# Tuning a minibinder against the RhuM protein

The target is a RhuM protein from Bacteroidales, possibly a single domain of it: MKRGIIIIENKTVSVTGNEVWMTATEIAGLFHAGVPAVNAAIKAVRKSDVLNDYEVCRYMRLENGLHADVYALEIIIPIAFRLNTYCTHVFRRWWKTEKYGRKL

The starting design is an 86-residue minibinder: NNNSSGNLSPQIRRALFRHAQALANLALIDWKKARGGTGLITRADADAFLRDNPDVLADLDLTLDDFDEAFEGFRARQEARRRRAQ

Predicted complex (target, then binder):
């Protein structure tokens, strides 16, 4: 199955596919943050031990033929909470909405 | 339009739930650091955190059982990392 990705556009968050796996560069683009800041946030979350690394981090061959480290939704969410951009604010509001099921 | 737009899969909903569990433990870590604490997070730390922050689980839509499940996994990984380091 193709990996899913998250897109933020016009205050709307959408997800492609069934299982999110995004590179650090894609996460940086998503949140409009620098790649070094994203990599630092990834490192901090992994070191905290609150997630099982082997379940949320993979080394994967992408559709362009290049290999990259990719990160699951479970680790992308805490990255959004460690970064302070307009896009991370939009993402955190979406997450709270999805979690509480406010799609009434 | 597609399955990905406006209608999340069961796997993504489970990931959002598992992440709320992780966020509770991240908040606990940050809380202990803000109070000047160091070292591994203990059960006593978790009990104090929940007492001092009585709305945290409700804000994350977690029960105490949900938190305890995640906390025990977190504690085990913390200890395993410490043993592998020295």
């Amino acid at each position: 199955m193709k990996r899913g990705i998250i897109i933020i556009e016009n205050k709307t968050v959408s997800v492609t596919g069934n299982e999110v796996w995004m590179t650090a560069t894609e996460i940086a683009g998503l949140f409009h943050a620098g790649v070094p800041a994203v990599n630092a946030a990834i490192k901090a979350v992994r070191k905290s031990d609150v997630l099982n690394d082997y379940e949320v981090c993979r080394y994967m061959r992408l559709e362009n033929g290049l290999h990259a480290d990719v990160y699951a939704l479970e680790i992308i969410i805490p990255i959004a909470f460690r970064l302070n951009t307009y896009c991370t604010h939009v993402f955190r509001r979406w997450w709270k909405t999805e979690k509480y099921g406010r799609k009434l | 339009n597609n399955n990905s737009s406006g209608n999340l899969s069961p796997q993504i909903r489970r990931a959002l739930f598992r992440h709320a569990q992780a966020l509770a433990n991240l908040a606990l870590i940050d809380w202990k650091k803000a109070r000047g604490g160091t070292g591994l997070i203990t059960r006593a730390d978790a009990d104090a955190f929940l007492r001092d922050n009585p709305d945290v689980l409700a804000d994350l839509d977690l029960t105490l059982d949900d938190f305890d499940e995640a906390f025990e996994g977190f504690r085990a990984r913390q200890e395993a990392r410490r043993r592998r380091a020295q």

The binder's first helix lies across a largely hydrophobic patch formed by target residues V50, L51, L73, I77, P78, F81 and W95. At one end, the binder's N-terminal region meets target V15 and N18. At the other, its fourth helix faces the target loop running from D49 to N52.

Everything said here about structure and binding comes from computed predictions, not from measurement. Each trial mutates the current lead, meaning the best design so far, which at first is the starting design.

## The fourth helix and the face of the first

Trial 1 is R77->K, and the variant's affinity probably sinks below that of the current lead. Binder R77 hydrogen-bonds to the backbone of target D49 and V50 while lying against D49, L51 and N52. Lysine keeps the charge and finds hydrogen bonds to N52 and the backbone of D49 and L51, but rests against only D49. Binder R81 also loses its bond to the target R46 backbone. Arginine's broad, flat guanidinium group seems to fit this loop better than lysine's compact amine.

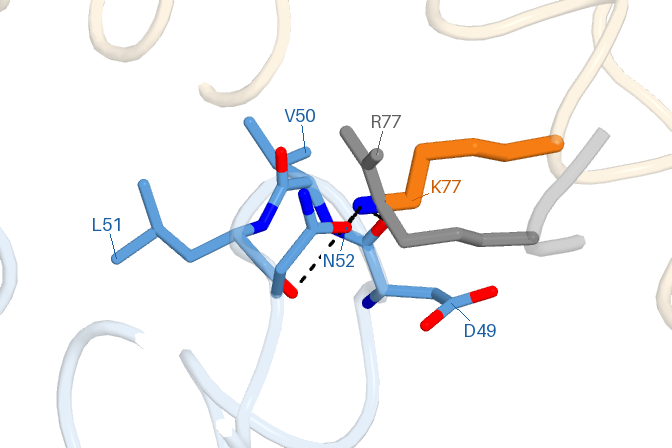
R77->K beside target D49, V50, L51 and N52, with the old side chain gray, the new one orange and target residues blue. Each close-up shows one of several predicted models, with close polar atoms joined by dashes; the text follows the consensus of the predictions, so the two can differ.

Trial 2 is S4->D + N25->I + F74->N, and the prediction places it below the current lead. Position 4 has no steady target contact either way, while I25 loses the contact asparagine makes with target V50. Binder F74 covers target D49 and V50, whereas N74 offers only a hydrogen bond to the D49 backbone. Binder Q78 picks up a bond to D49 as well. Lost packing around V50 plausibly outweighs these polar gains, though no single mutation can be blamed.

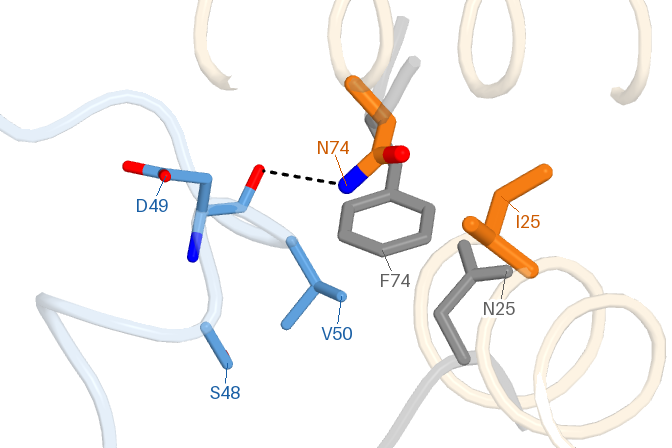
F74->N and N25->I with target S48, D49 and V50.

Trial 3 is R13->Q + A15->Q + A20->G, and predicted engagement of the target persists about unchanged. Position 13 makes no steady contact before or after. Q15 keeps alanine's contacts with target L73 and E74 and adds a hydrogen bond to E74, while G20 only grazes target W95, which alanine rests against. A gain and a loss may cancel, or each may be minor. The starting design remains the lead.

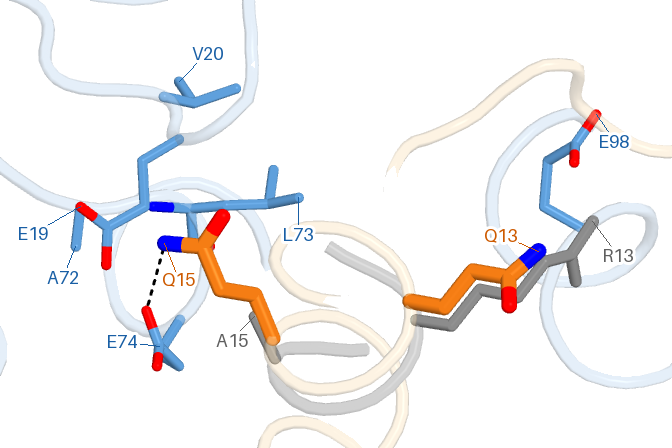
A15->Q and R13->Q among target residues including E19, L73, E74 and E98.

Trial 4, L8->I + D59->N + R77->F, is a variant to drop, as it is expected to bind far worse. Its placement on the target is too uncertain to read new contacts from. In the lead, binder L8 only brushes target W94 and E98, and D59 has no steady contact. R77->F is the natural suspect, since phenylalanine cannot donate arginine's hydrogen bonds to the target loop, but this trial does not isolate it.

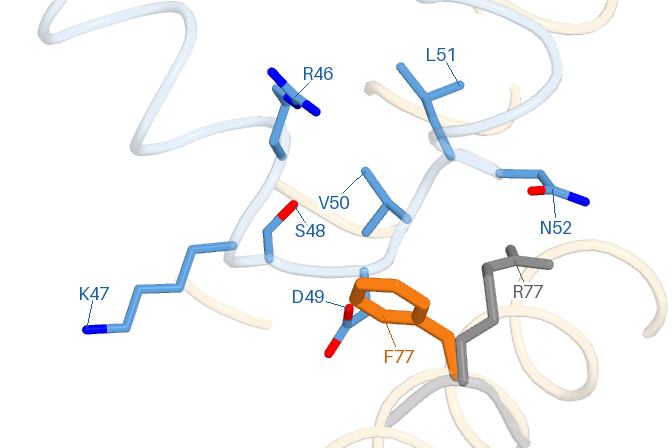
R77->F near target R46 through N52, with the variant laid onto the earlier design's pose.

Trial 5 is R81->I, which lowers predicted affinity sharply. Again, no reliable binding position emerges. In the lead, binder R81 forms a salt bridge with target D49, hydrogen-bonds to the R46 backbone and lies against K47 and D49. Isoleucine is short and uncharged and can supply neither polar interaction. This mutation comes alone, so it points to R81 as an anchor, probably through its reach and its charge.

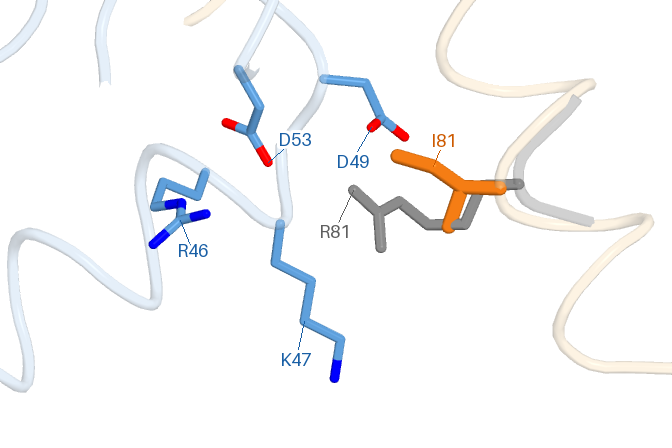
R81->I near target R46, K47, D49 and D53, with the variant laid onto the earlier design's pose.

Trial 6 swaps in N25->M, which is expected to leave a far stronger binder. It becomes the current lead. Both side chains touch target V50, but methionine offers a flexible, nonpolar partner for valine and suits a helix better than asparagine does. Hydrophobicity alone may not suffice, since the branched I25 of trial 2 makes no steady contact.

The binder also shifts on the target. Its L8 reaches target R102, Q11 bonds to the N18 backbone and R14 forms a salt bridge with E19, while A15 leaves E74. Some of the gain may come from this resettling.

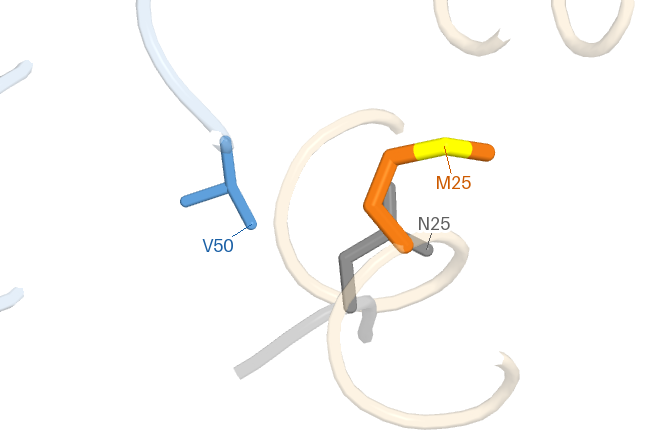
N25->M beside target V50.

## The N-terminal end

Trial 7 is Q11->E, and affinity probably falls far below that of the current lead. Binder Q11 hydrogen-bonds to the backbone of target G17, N18 and V20. Glutamate keeps only a contact with target E19, the pose shifts, and the salt bridge between binder R14 and E19 disappears. The two side chains are nearly the same shape, but glutamate lacks the amide that donates hydrogen bonds and brings a negative charge next to an acidic residue. Both differences likely hurt.

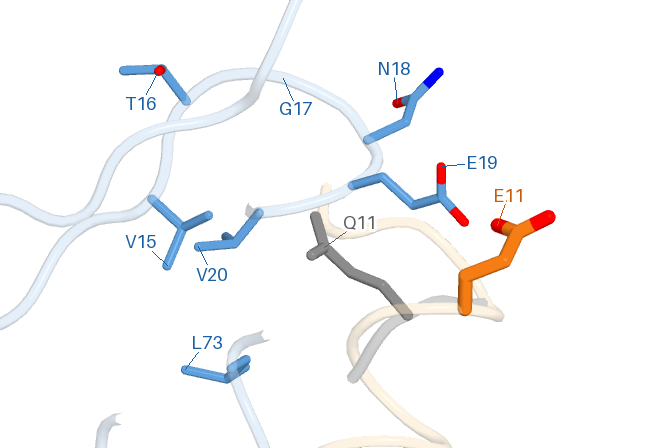
Q11->E beside target G17, N18, E19 and V20.

Trial 8 is N3->V, and the calculation puts it far below the current lead. Neither residue at position 3 contacts the target steadily, so local contacts do not explain the result. The pose does shift: binder L8 leaves target R102, Q11 loses its bond to the N18 backbone, and H19 loses a hydrogen bond to W95. A residue outside the interface is not automatically safe to change.

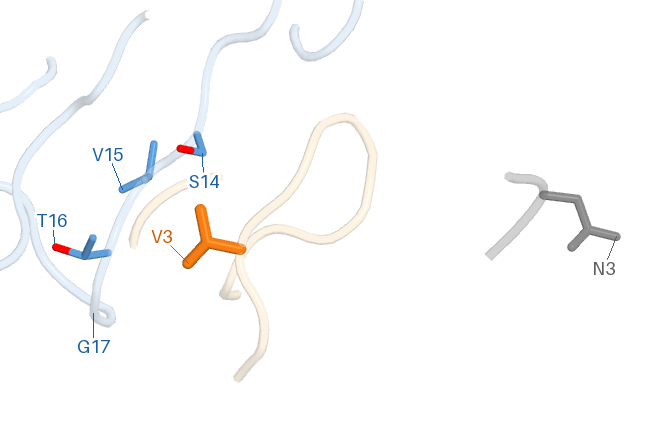
N3->V near target S14 through G17, with the old binder laid onto the new pose.

## The middle of the first helix

Trial 9 is H19->L + K32->F + I41->V, and modelled engagement of the target intensifies. All three mutations pass into the current lead. Binder H19 lies against target I77, F81 and W95 and hydrogen-bonds to W95. Leucine gives up that bond and the F81 contact, settling against E74, I77, P78 and W95. Positions 32 and 41 have no steady target contact before or after.

The pose shifts, with binder S9 bonding to the target N18 backbone in place of Q11, and L8 moving from target R102 to E98. Removing a polar ring from a greasy patch may help, but the credit belongs to the set.

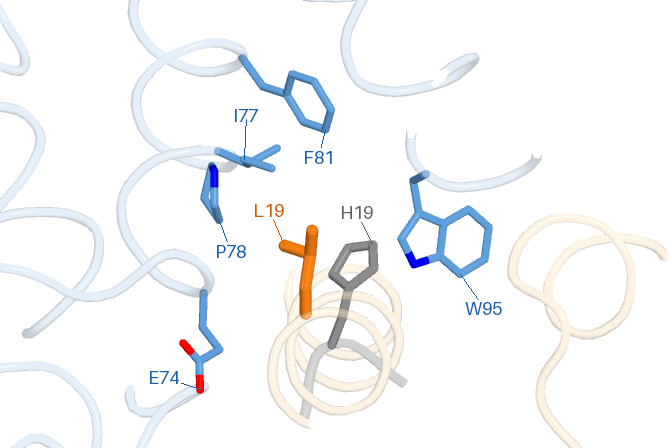
H19->L among target E74, I77, P78, F81 and W95.

Trial 10, L19->G, is a keeper, predicted to bind better still, and becomes the current lead. Glycine merely skims target E74, I77 and W95, so leucine's packing is largely gone. Elsewhere, binder L8 gains contact with target V15, and R77 gains a hydrogen bond to the V50 backbone. Glycine usually destabilizes a helix, and the local contacts do not account for the improvement. One possibility is that both histidine and leucine crowd this spot, and that removing the side chain lets the two ends of the interface seat better.

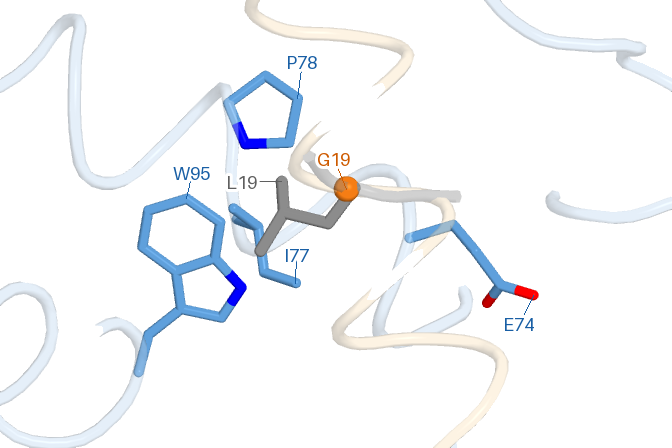
L19->G beside target E74, I77, P78 and W95.

## The rim of the interface

Trial 11 is N2->Y, which keeps predicted affinity about unchanged, so the lead stays. Asparagine brushes target L104, and tyrosine instead brushes S14, V15 and T16. An aromatic ring at a loose terminus probably contributes little without a pocket to hold it.

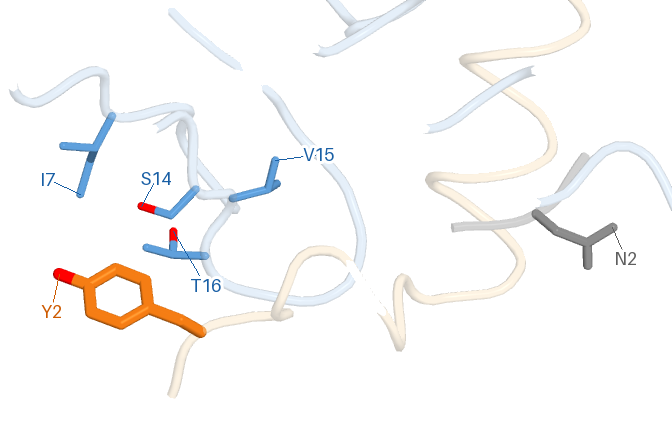
N2->Y near target I7, S14, V15 and T16, with the old binder laid onto the new pose.

Trial 12 swaps in L60->Y, which is expected to leave an equally good binder, and it is not kept. Position 60, in the third helix, hydrogen-bonds through its backbone to target K99 with either side chain, which likely explains the tolerance. A new contact between binder D61 and target K103 brings no evident benefit.

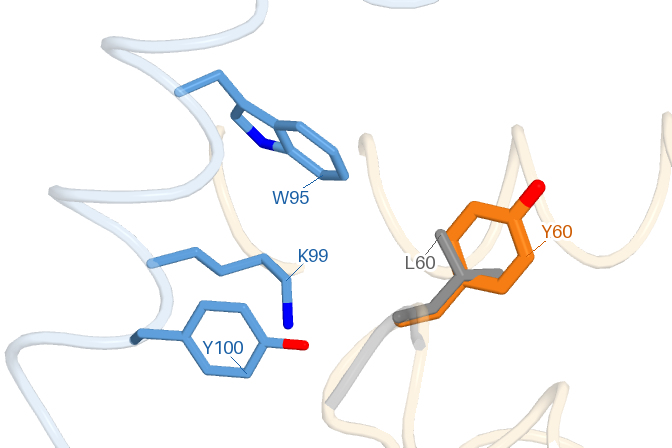
L60->Y near target W95, K99 and Y100.

Trial 13 is I29->V, and affinity probably stays level with the current lead, which is retained. Isoleucine rests against target S48, while the shorter valine only grazes S48 and V50. Elsewhere, binder S5 gains a hydrogen bond to target E98 and L23 reaches I77, but A22 leaves V50. The S48 contact appears to be worth little.

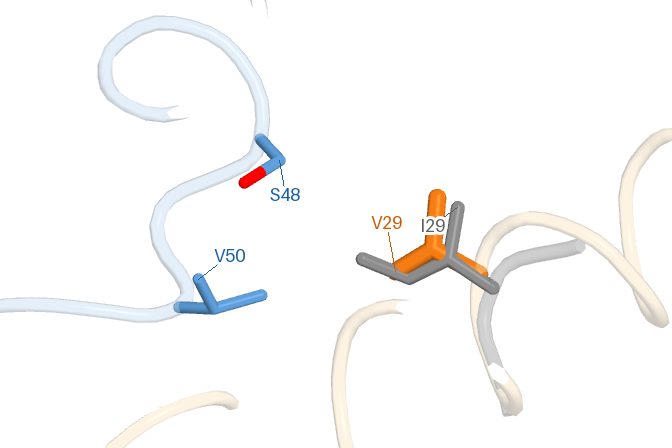
I29->V beside target S48 and V50.

## Around target W94 and W95

Trial 14 is L8->V + L16->G + L23->H, and the prediction ranks it below the current lead. Binder L8 covers target V15, W94 and E98, but valine reaches only W94. L16 sits against target L73, W94, W95 and E98 and bonds through its backbone to W95, whereas glycine has only glancing contacts. H23 keeps leucine's contacts with target P78 and F81 but loses W95.

The pose shifts, and new salt bridges, including one from binder R18 to target E74, do not compensate. Stripping nonpolar surface from around the tryptophans is the likely cost, though the share of each mutation is unknown.

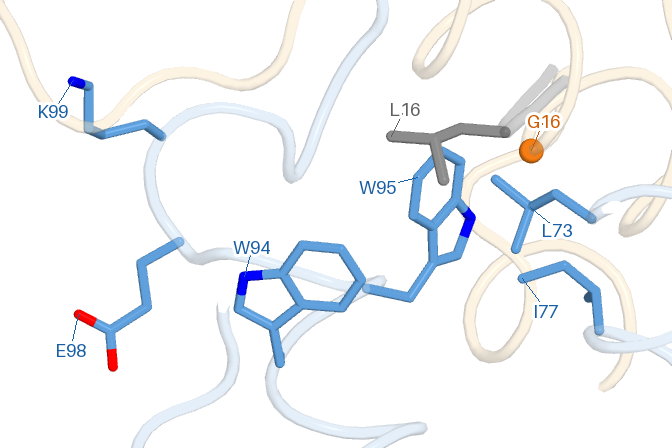
L16->G among target L73, I77, W94, W95, E98 and K99.

Trial 15 is L8->Y + L16->V + Q78->M, and computed engagement holds about steady, so the lead is unchanged. Y8 preserves leucine's contacts and adds a hydrogen bond to target W94. V16 gives up L73 and W94 but keeps the backbone bond to W95 and lies against W95, E98 and K99. Position 78 hardly meets target D49 in either form. Set beside trial 14, this suggests that the region accepts different side chains as long as the tryptophans stay covered.

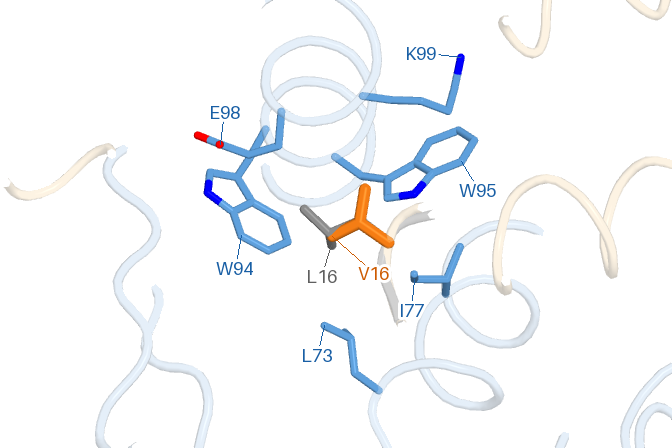
L16->V among target L73, I77, W94, W95, E98 and K99.

Trial 16, A20->I, is one to drop, with weaker binding predicted. Alanine fits against target W95 and K99, while isoleucine touches only W95. Binder L16 loses its backbone bond to W95, S9 loses its bond to the target N18 backbone, and Q11 leaves E19. A bulky, branched side chain probably pushes the helix out of its seat, which agrees with glycine being tolerated here within the trial 3 combination.

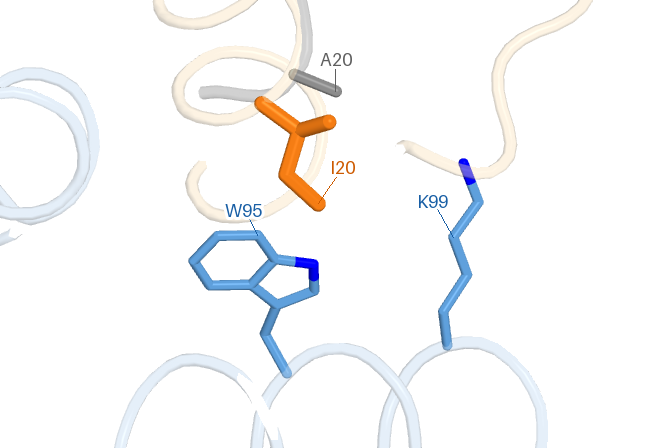
A20->I beside target W95 and K99.

## What this target asks of a binder

The best design overall comes from trial 10 and carries H19->G + N25->M + K32->F + I41->V relative to the start. It is predicted to bind far better than the starting design, with a confidently modelled interface.

Its sequence is: NNNSSGNLSPQIRRALFRGAQALAMLALIDWFKARGGTGLVTRADADAFLRDNPDVLADLDLTLDDFDEAFEGFRARQEARRRRAQ

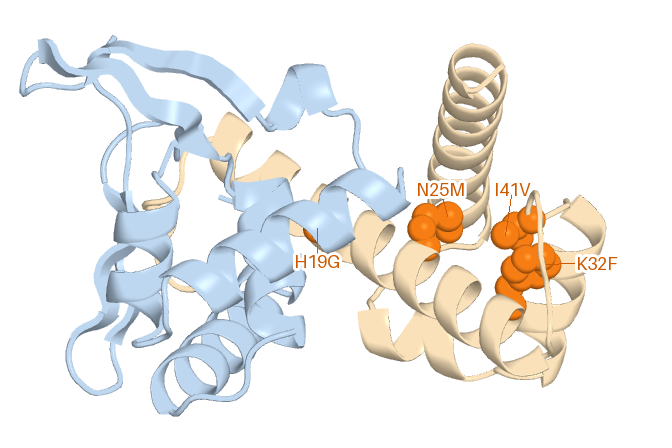
The final complex, with the target pale blue, the binder pale orange and side chains that differ from the start as orange spheres.

At the target's D49 to N52 loop, the predictions favor arginine at binder positions 77 and 81, the first to bond with the loop's backbone and the second to pair with D49. Even lysine falls short at 77, and isoleucine at 81 is heavily penalized. Beside target V50 they favor methionine at 25, whose introduction gives the largest gain, and probably phenylalanine at 74.

Along the target's hydrophobic patch, they favor side chains at binder positions 8, 16 and 23 large enough to cover W94, W95 and F81, with leucine serving at each. Positions 19 and 20 are better kept small, as glycine and alanine. Near target N18 and E19, neutral glutamine at 11 is preferred to glutamate.

The substitutions tried at binder positions 2, 29 and 60 make little difference, and F32 and V41 have no demonstrated role of their own. The predictions argue against removing the arginine anchors, thinning the packing around the tryptophans, adding bulk at 20, placing an acid at 11 and, for reasons that remain unclear, putting valine at 3.